A binder to POP5 from Polyphaga, a protein subunit of ribonucleases P and MRP, faces a problem of mixed chemistry. The site spreads over helices, strands and loops, with aromatic and aliphatic side chains lying among polar and charged ones. Covering nonpolar surface is generally favorable, but a polar group that loses its water needs a new partner.

The target sequence is: MVRLKNRYIVLQIEPRDPKDSSNFTLSSDAIMQVIKDKIEQLHGDFGMASIQAGFTAKYCNEYTKIAIARARHGPHKLVSSSIPFINKIGTRNVNVRILYIGATIKKCFCFIKQYQEKAFEEVCVKLKTPEERRTVREAINNFQSALKSME

We begin with this 91-residue minibinder: DKKGFSKKTIERLLEQLLKKLERSGDGSKKDYVKYLETLGDIIARFFERNNPEVKDALKEIAKKLDSDDIKAIAIILLKILLDNVMLRRAQ

The two are predicted to dock like this:
């Protein structure tokens, strides 16, 4: 018998139609239901029973479309193997990407922060001068420091 | 410390600003500067103690970058802020 362990799956939902990026608000219930439906389709009653305990949403940013789903260790493989086959949420065509799978929610939050920084660096590389890059990095650092003061 | 200002209220304000930025496909530099000023105001209210370093940095962005760069930076800053507010709410 293995001590009860969880896995946390960080998901990025991407609308495939460009006009849906601003008109599509991700629902925690919607993504969780779509995952369950896909697990049922691919793995049947065995898959549904395997994830029944402990499969829940831990985070959902409706606007950036990043979510975290918790599953028990072991059954989480049914979740991760099913996610690549999701192509719709409601009437909207989407891609769902697994960005990270972690053992703790704190590691997932740390990953999301690093992911934001990577996206920011990609914008910064396109800035015309080193001064512009430094100015923007200072704004981000000051912003993150201000956020920490709320903890 | 600021009083009565909930994370949910800040989330809604940031959402409205993000939607306006994403929908402003042919917006002017003046429009994007105004969005940055609104973001600065939200930051000042949310963090209470005023962050002159943040406010000054946003002014430098508005002053030094062209409109496309301002829009891209504003969108990224809003997404970062939304994720941080949402992550803290989830705790």
């Amino acid at each position: 018998m293995v001590r009860l362990k969880n896995r946390y799956i960080v998901l990025q939902i991407e609308p495939r139609d460009p006009k849906d990026s601003s008109n599509f608000t991700l629902s925690s219930d919607a993504i969780m239901q779509v995952i369950k439906d896909k697990i049922e389709q691919l793995h049947g009653d065995f898959g549904m029973a395997s994830i029944q305990a402990g499969f829940t949403a831990k985070y959902c940013n409706e606007y950036t479309k990043i979510a975290i789903a918790r599953a028990r260790h072991g059954p989480h493989k049914l979740v991760s193997s099913s996610i690549p086959f999701i192509n719709k949420i409601g009437t909207r065509n989407v891609n769902v990407r697994i960005l990270y799978i972690g053992a703790t929610i704190k590691k997932c939050f740390c990953f999301i922060k690093q992911y934001q920084e990577k996206a920011f660096e990609e914008v910064c590389v396109k800035l015309k001068t080193p001064e512009e890059r430094r100015t923007v990095r200072e704004a981000i650092n000051n912003f993150q420091s201000a956020l920490k003061s709320m903890e | 410390d600021k009083k009565g200002f909930s994370k949910k209220t800040i989330e809604r304000l940031l959402e409205q600003l993000l939607k306006k930025l994403e929908r402003s496909g042919d917006g002017s530099k003046k429009d994007y500067v105004k969005y940055l000023e609104t973001l600065g105001d939200i930051i000042a209210r949310f963090f209470e103690r005023n962050n002159p370093e943040v406010k000054d940095a946003l002014k430098e962005i508005a002053k030094k970058l062209d409109s496309d760069d301002i829009k891209a930076i504003a969108i990224i800053l809003l997404k970062i802020l939304l994720d941080n507010v949402m992550l803290r709410r989830a705790q």

All structures and binding effects here are computed, and would need experiments to confirm them. Each candidate is compared with its parent sequence, the best design so far.

In the F47Y/E60H candidate, predicted recognition of the target is poorer. The substitutions lie in binder helices 2 and 3. Neither design can be placed reliably on the target, so contacts cannot explain the difference. We keep the starting sequence.

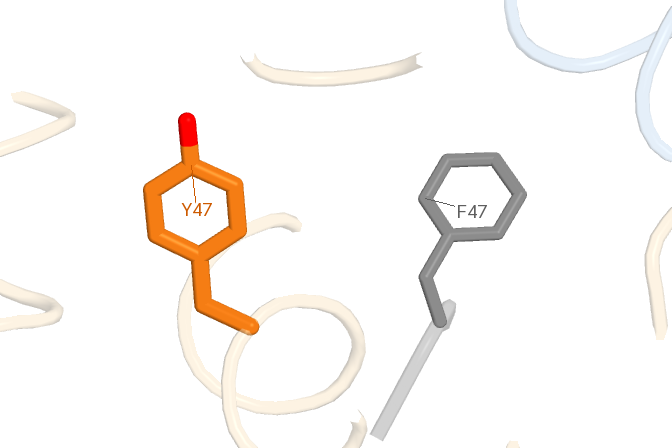
F47Y, with the old binder laid onto the new pose and no target residue near enough to draw; close-ups show old side chains gray, new ones orange and target residues blue. Only one of the repeated predictions is pictured each time, with dashes for its possible hydrogen bonds; the text goes by what most predictions agree on, which may be fewer bonds.

Binding after L14T/K19R is predicted to be far stronger. The binder now has a well-defined placement, in which R19 of helix 1 lies against target Y63 and hydrogen-bonds to it. T14, in the same helix, makes no lasting contact. Arginine's flat, hydrogen-donating end suits a tyrosine, but we cannot separate the two substitutions. This candidate becomes the parent sequence.

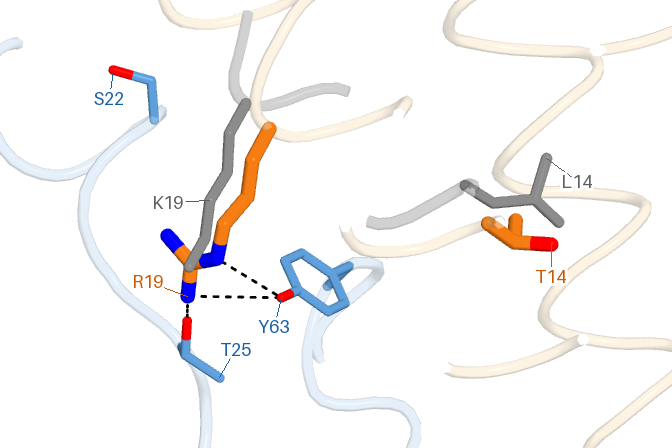
K19R and L14T, with target S22, T25 and Y63.

Compared with the parent sequence, the binder carrying D83E shows a gain in predicted affinity. In helix 4, aspartate already hydrogen-bonds to target Y59, N61 and Q116. Glutamate keeps these bonds, adds one to T64, and extends its packing from Q116 to Y59, N61, T64 and I112. The extra methylene probably gives better reach into this polar cluster, although binder A90 loses target F109. We keep D83E.

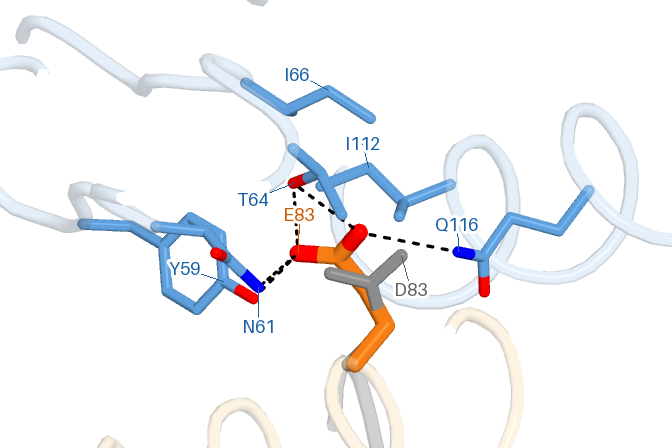
D83E among target Y59, N61, T64, I66, I112 and Q116.

For M86W, the predicted outcome is essentially unchanged affinity. This helix 4 methionine rests on target Y59 and N61, and tryptophan also covers C60 and E62. Other contacts come and go, and the salt bridge from binder D69 to target K128 is lost, so gains and losses may cancel. M86 stays.

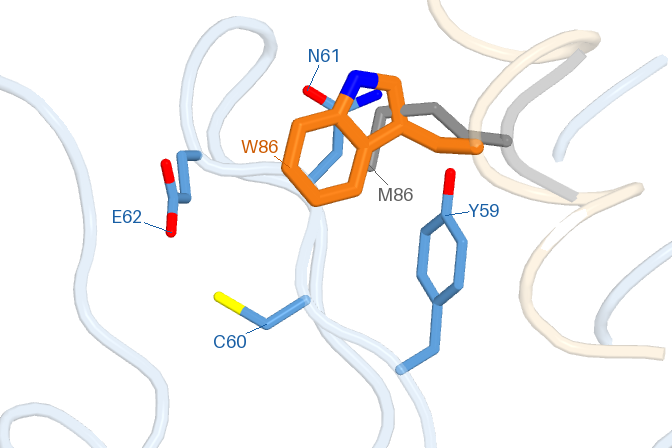
M86W beside target Y59, C60, N61 and E62.

In the L65P/A72V candidate, modelled recognition is far poorer. In the parent sequence, loop residue L65 nestles against target E132 and V136, while A72 in helix 4 just grazes target V123. The candidate has no reliable placement. Proline may distort the loop or valine may crowd its neighbors, and we keep neither.

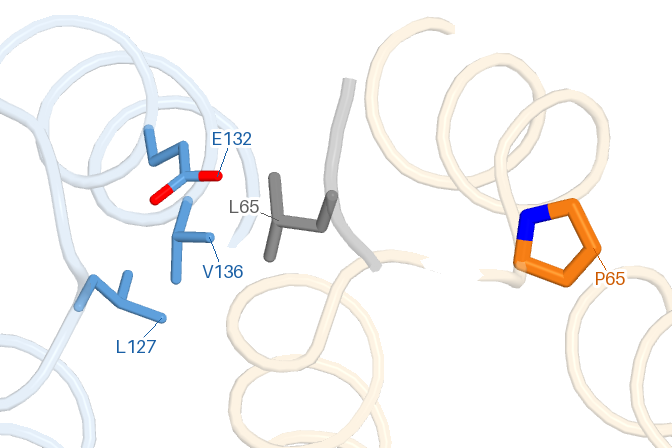
L65P laid onto the earlier design's pose, with target L127, E132 and V136.

Binding after L65H/I76F is predicted to be much weaker. The loop leucine is again replaced, along with a helix 4 isoleucine that contacts target A119 and F120, and the binding geometry becomes uncertain. Losing L65 is a plausible common cause, though a rigid ring at position 76 could also fit poorly. The parent sequence stands.

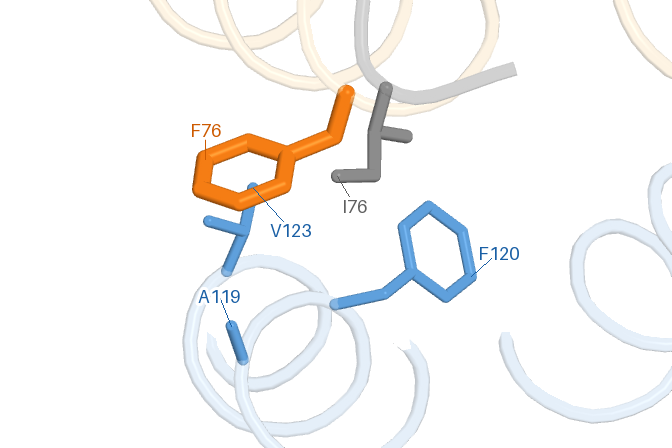
I76F near target A119, F120 and V123.

Relative to the parent sequence, the binder carrying L77E shows a large loss of predicted affinity. L77 in helix 4 only brushes target I140 and F143, yet with glutamate no dependable complex emerges. The likely cost is burying a charge beside nonpolar side chains. We retain leucine.

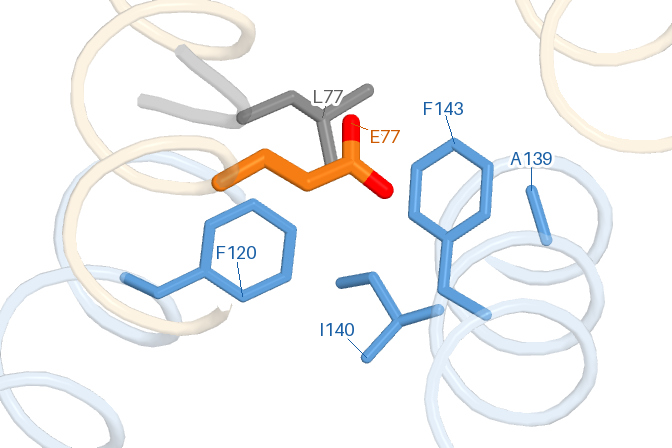
L77E with target F120, A139, I140 and F143.

For E15K/E48G, the prediction is a gain of affinity. E15 in helix 1 hardly reaches target Y63, whereas lysine lies along that ring and forms a salt bridge with target E62. Reversing the charge plausibly suits this acidic neighbor, although binder E22 loses its hydrogen bond to Y63. Loop position 48 has no stable target contact before or after, but could act indirectly. Both substitutions are carried forward.

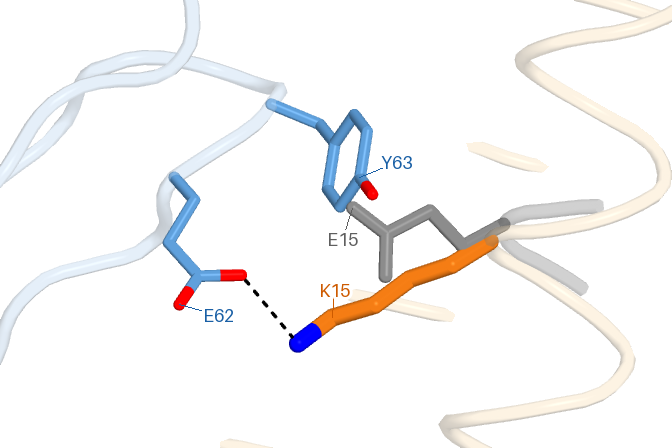
E15K beside target E62 and Y63.

In the I10K candidate, predicted recognition is poorer. Neither side chain at this helix 1 position holds a target contact, so the effect is presumably indirect. Binder F47 and L81 lose their packing against target F143, and binder K64 approaches the like charge of target R134. I10 stays.

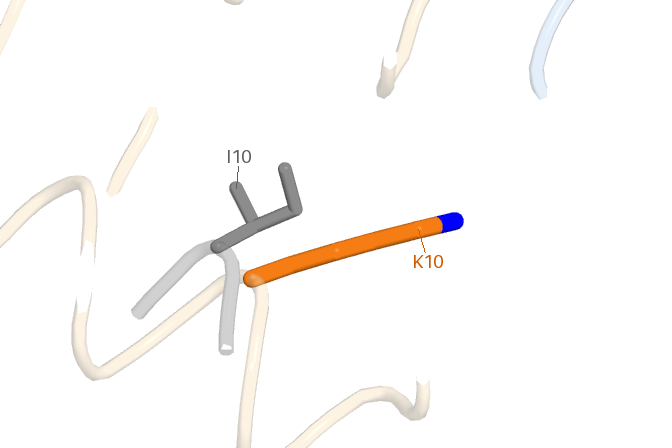
I10K, with no target residue close enough to be drawn.

Binding after E53K/A57S/I76M/R88M is computed to be stronger. In helix 3, position 53 still contacts target N142, while serine 57 keeps alanine's contact with target A139 and adds a hydrogen bond to N142. In helix 4, flexible M76 retains target F120 and V123 and also reaches I140. Position 88 trades a glancing contact with target M150 and E151 for one with L147, and binder I61 loses target V136. The added bond and nonpolar packing may both help, but no substitution is tested alone. All four enter the parent sequence.

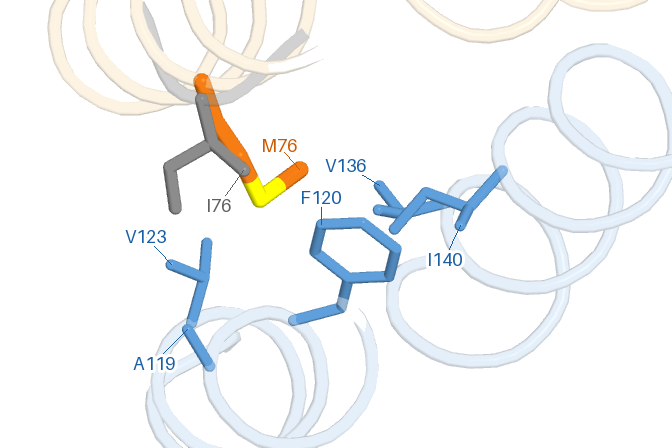
I76M with target A119, F120, V123, V136 and I140.

Against this parent sequence, the binder carrying L18M/K53P shows little change in predicted affinity. Methionine in helix 1 covers target Y63 as leucine does. Proline in helix 3 keeps the contact with target N142 and adds a backbone hydrogen bond to it, without evident benefit. Neither is adopted.

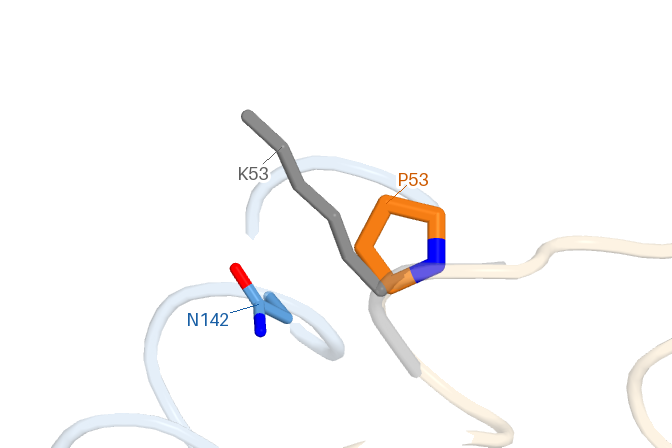
K53P next to target N142.

For L82I/N84L, both in helix 4, the expected outcome is a loss of affinity. L82 sits against target Y63, but isoleucine, which branches nearer the backbone, only skims target N61. L84 keeps asparagine's contact with target L147 and adds K113. Despite some gains elsewhere, binder F46 and L81 lose target L147 and F143, respectively, and binder D69 loses its salt bridge. These losses may dominate, and we discard the pair.

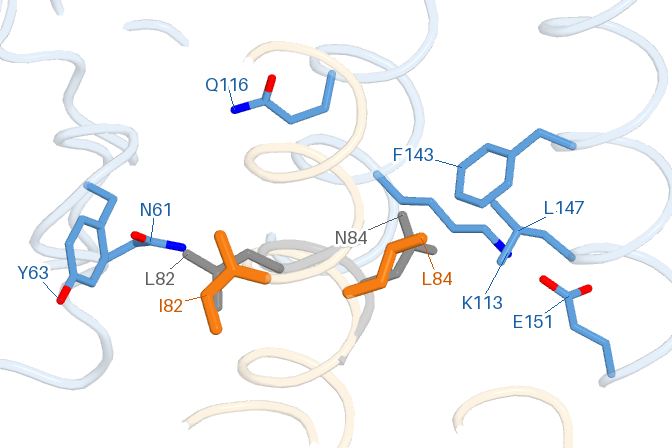
N84L and L82I, with target residues including N61, Y63, K113 and L147.

In the L77Q/L87I candidate, predicted recognition is about the same. Both helix 4 positions keep their target partners: F143 for 77, and Y59, F109, I112 and K113 for 87. Glutamine resembles glutamate in size but is neutral, which suggests that charge, more than polarity, explains the L77E result. The parent sequence is unchanged.

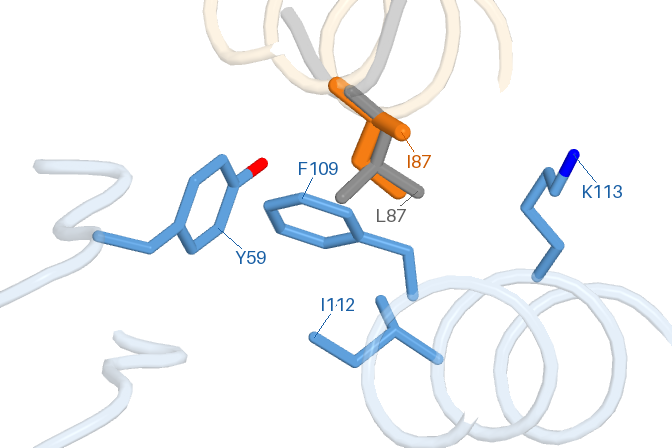
L87I among target Y59, F109, I112 and K113.

Binding after V54W/L65M is predicted to be weaker. V54 in helix 3 fits against target N142, whereas tryptophan scarcely meets it, and binder K53 and S57 lose their packing and hydrogen bond to it, respectively. In the loop, M65 keeps target E132 but loses V136. Tryptophan's bulk, the loss of leucine, or both may outweigh some new packing by helix 4. Neither substitution is kept.

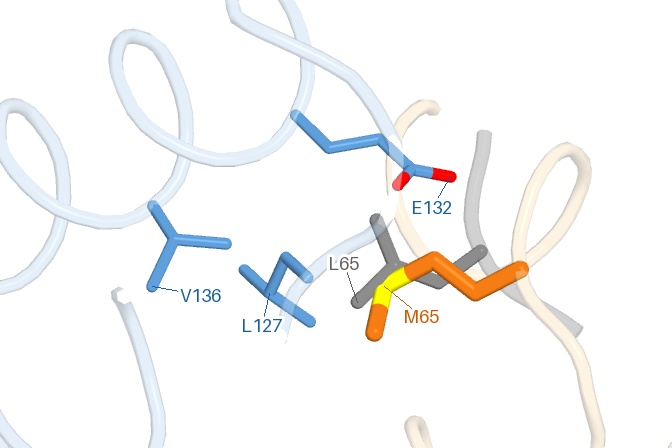
L65M with target L127, E132 and V136.

Compared with the parent sequence, the binder carrying L58F/I80Y shows a gain in modelled affinity. L58 in helix 3 has no persistent target contact, but phenylalanine reaches target A139 and F143. In helix 4, Y80 keeps isoleucine's contacts with target F120 and F143, adds Q116, E117, Q144 and L147, and hydrogen-bonds to E117. Binder L39 also gains target F143, though binder F46 loses L147. Rings appear to suit this aromatic patch, and a hydroxyl its polar rim, but the credit belongs to the pair. We keep both.

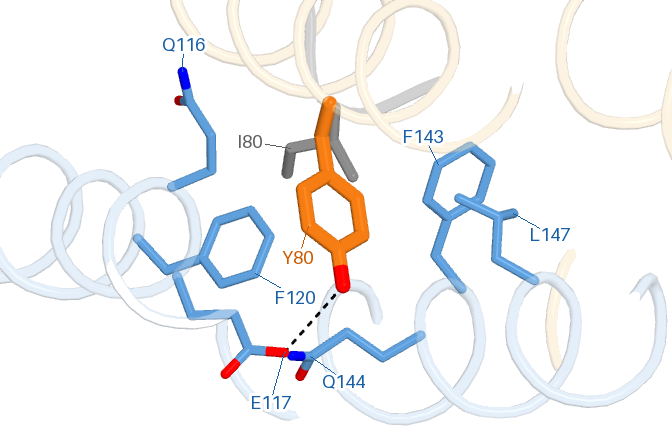
I80Y with target Q116, E117, F120, F143, Q144 and L147.

This candidate is the best overall, with a confidently modelled interface and far stronger predicted binding than the start. It carries L14T/E15K/K19R/E48G/E53K/A57S/L58F/I76M/I80Y/D83E/R88M.

Its sequence is: DKKGFSKKTIERLTKQLLRKLERSGDGSKKDYVKYLETLGDIIARFFGRNNPKVKDSFKEIAKKLDSDDIKAIAIMLLKYLLENVMLMRAQ

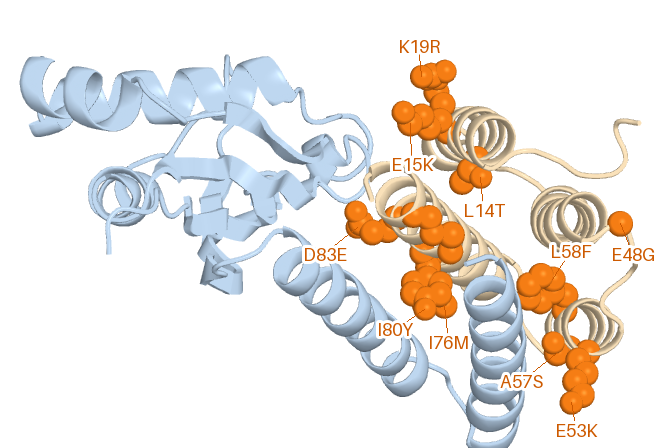
The final complex, with the target pale blue, the binder pale orange and side chains that differ from the start as orange spheres.

The predictions favor a binder whose helix 4 carries much of the interface: a flexible nonpolar side chain at 76, tyrosine at 80 against target F120 and F143, glutamate at 83 reaching the polar cluster around target N61, and leucine or isoleucine at 87. Of the retained substitutions, only D83E is supported in isolation. On the flanks, the favored design sets basic residues 15 and 19 beside the target's E62 and Y63 loop, a small hydrogen-bonding residue at 57 by target N142, and a ring at 58 against target F143.

The predictions argue against a negative charge at binder position 77 and lysine at 10. Less certainly, since the evidence comes from paired substitutions, they favor keeping leucine at 65 and 82 and avoiding great bulk at 54.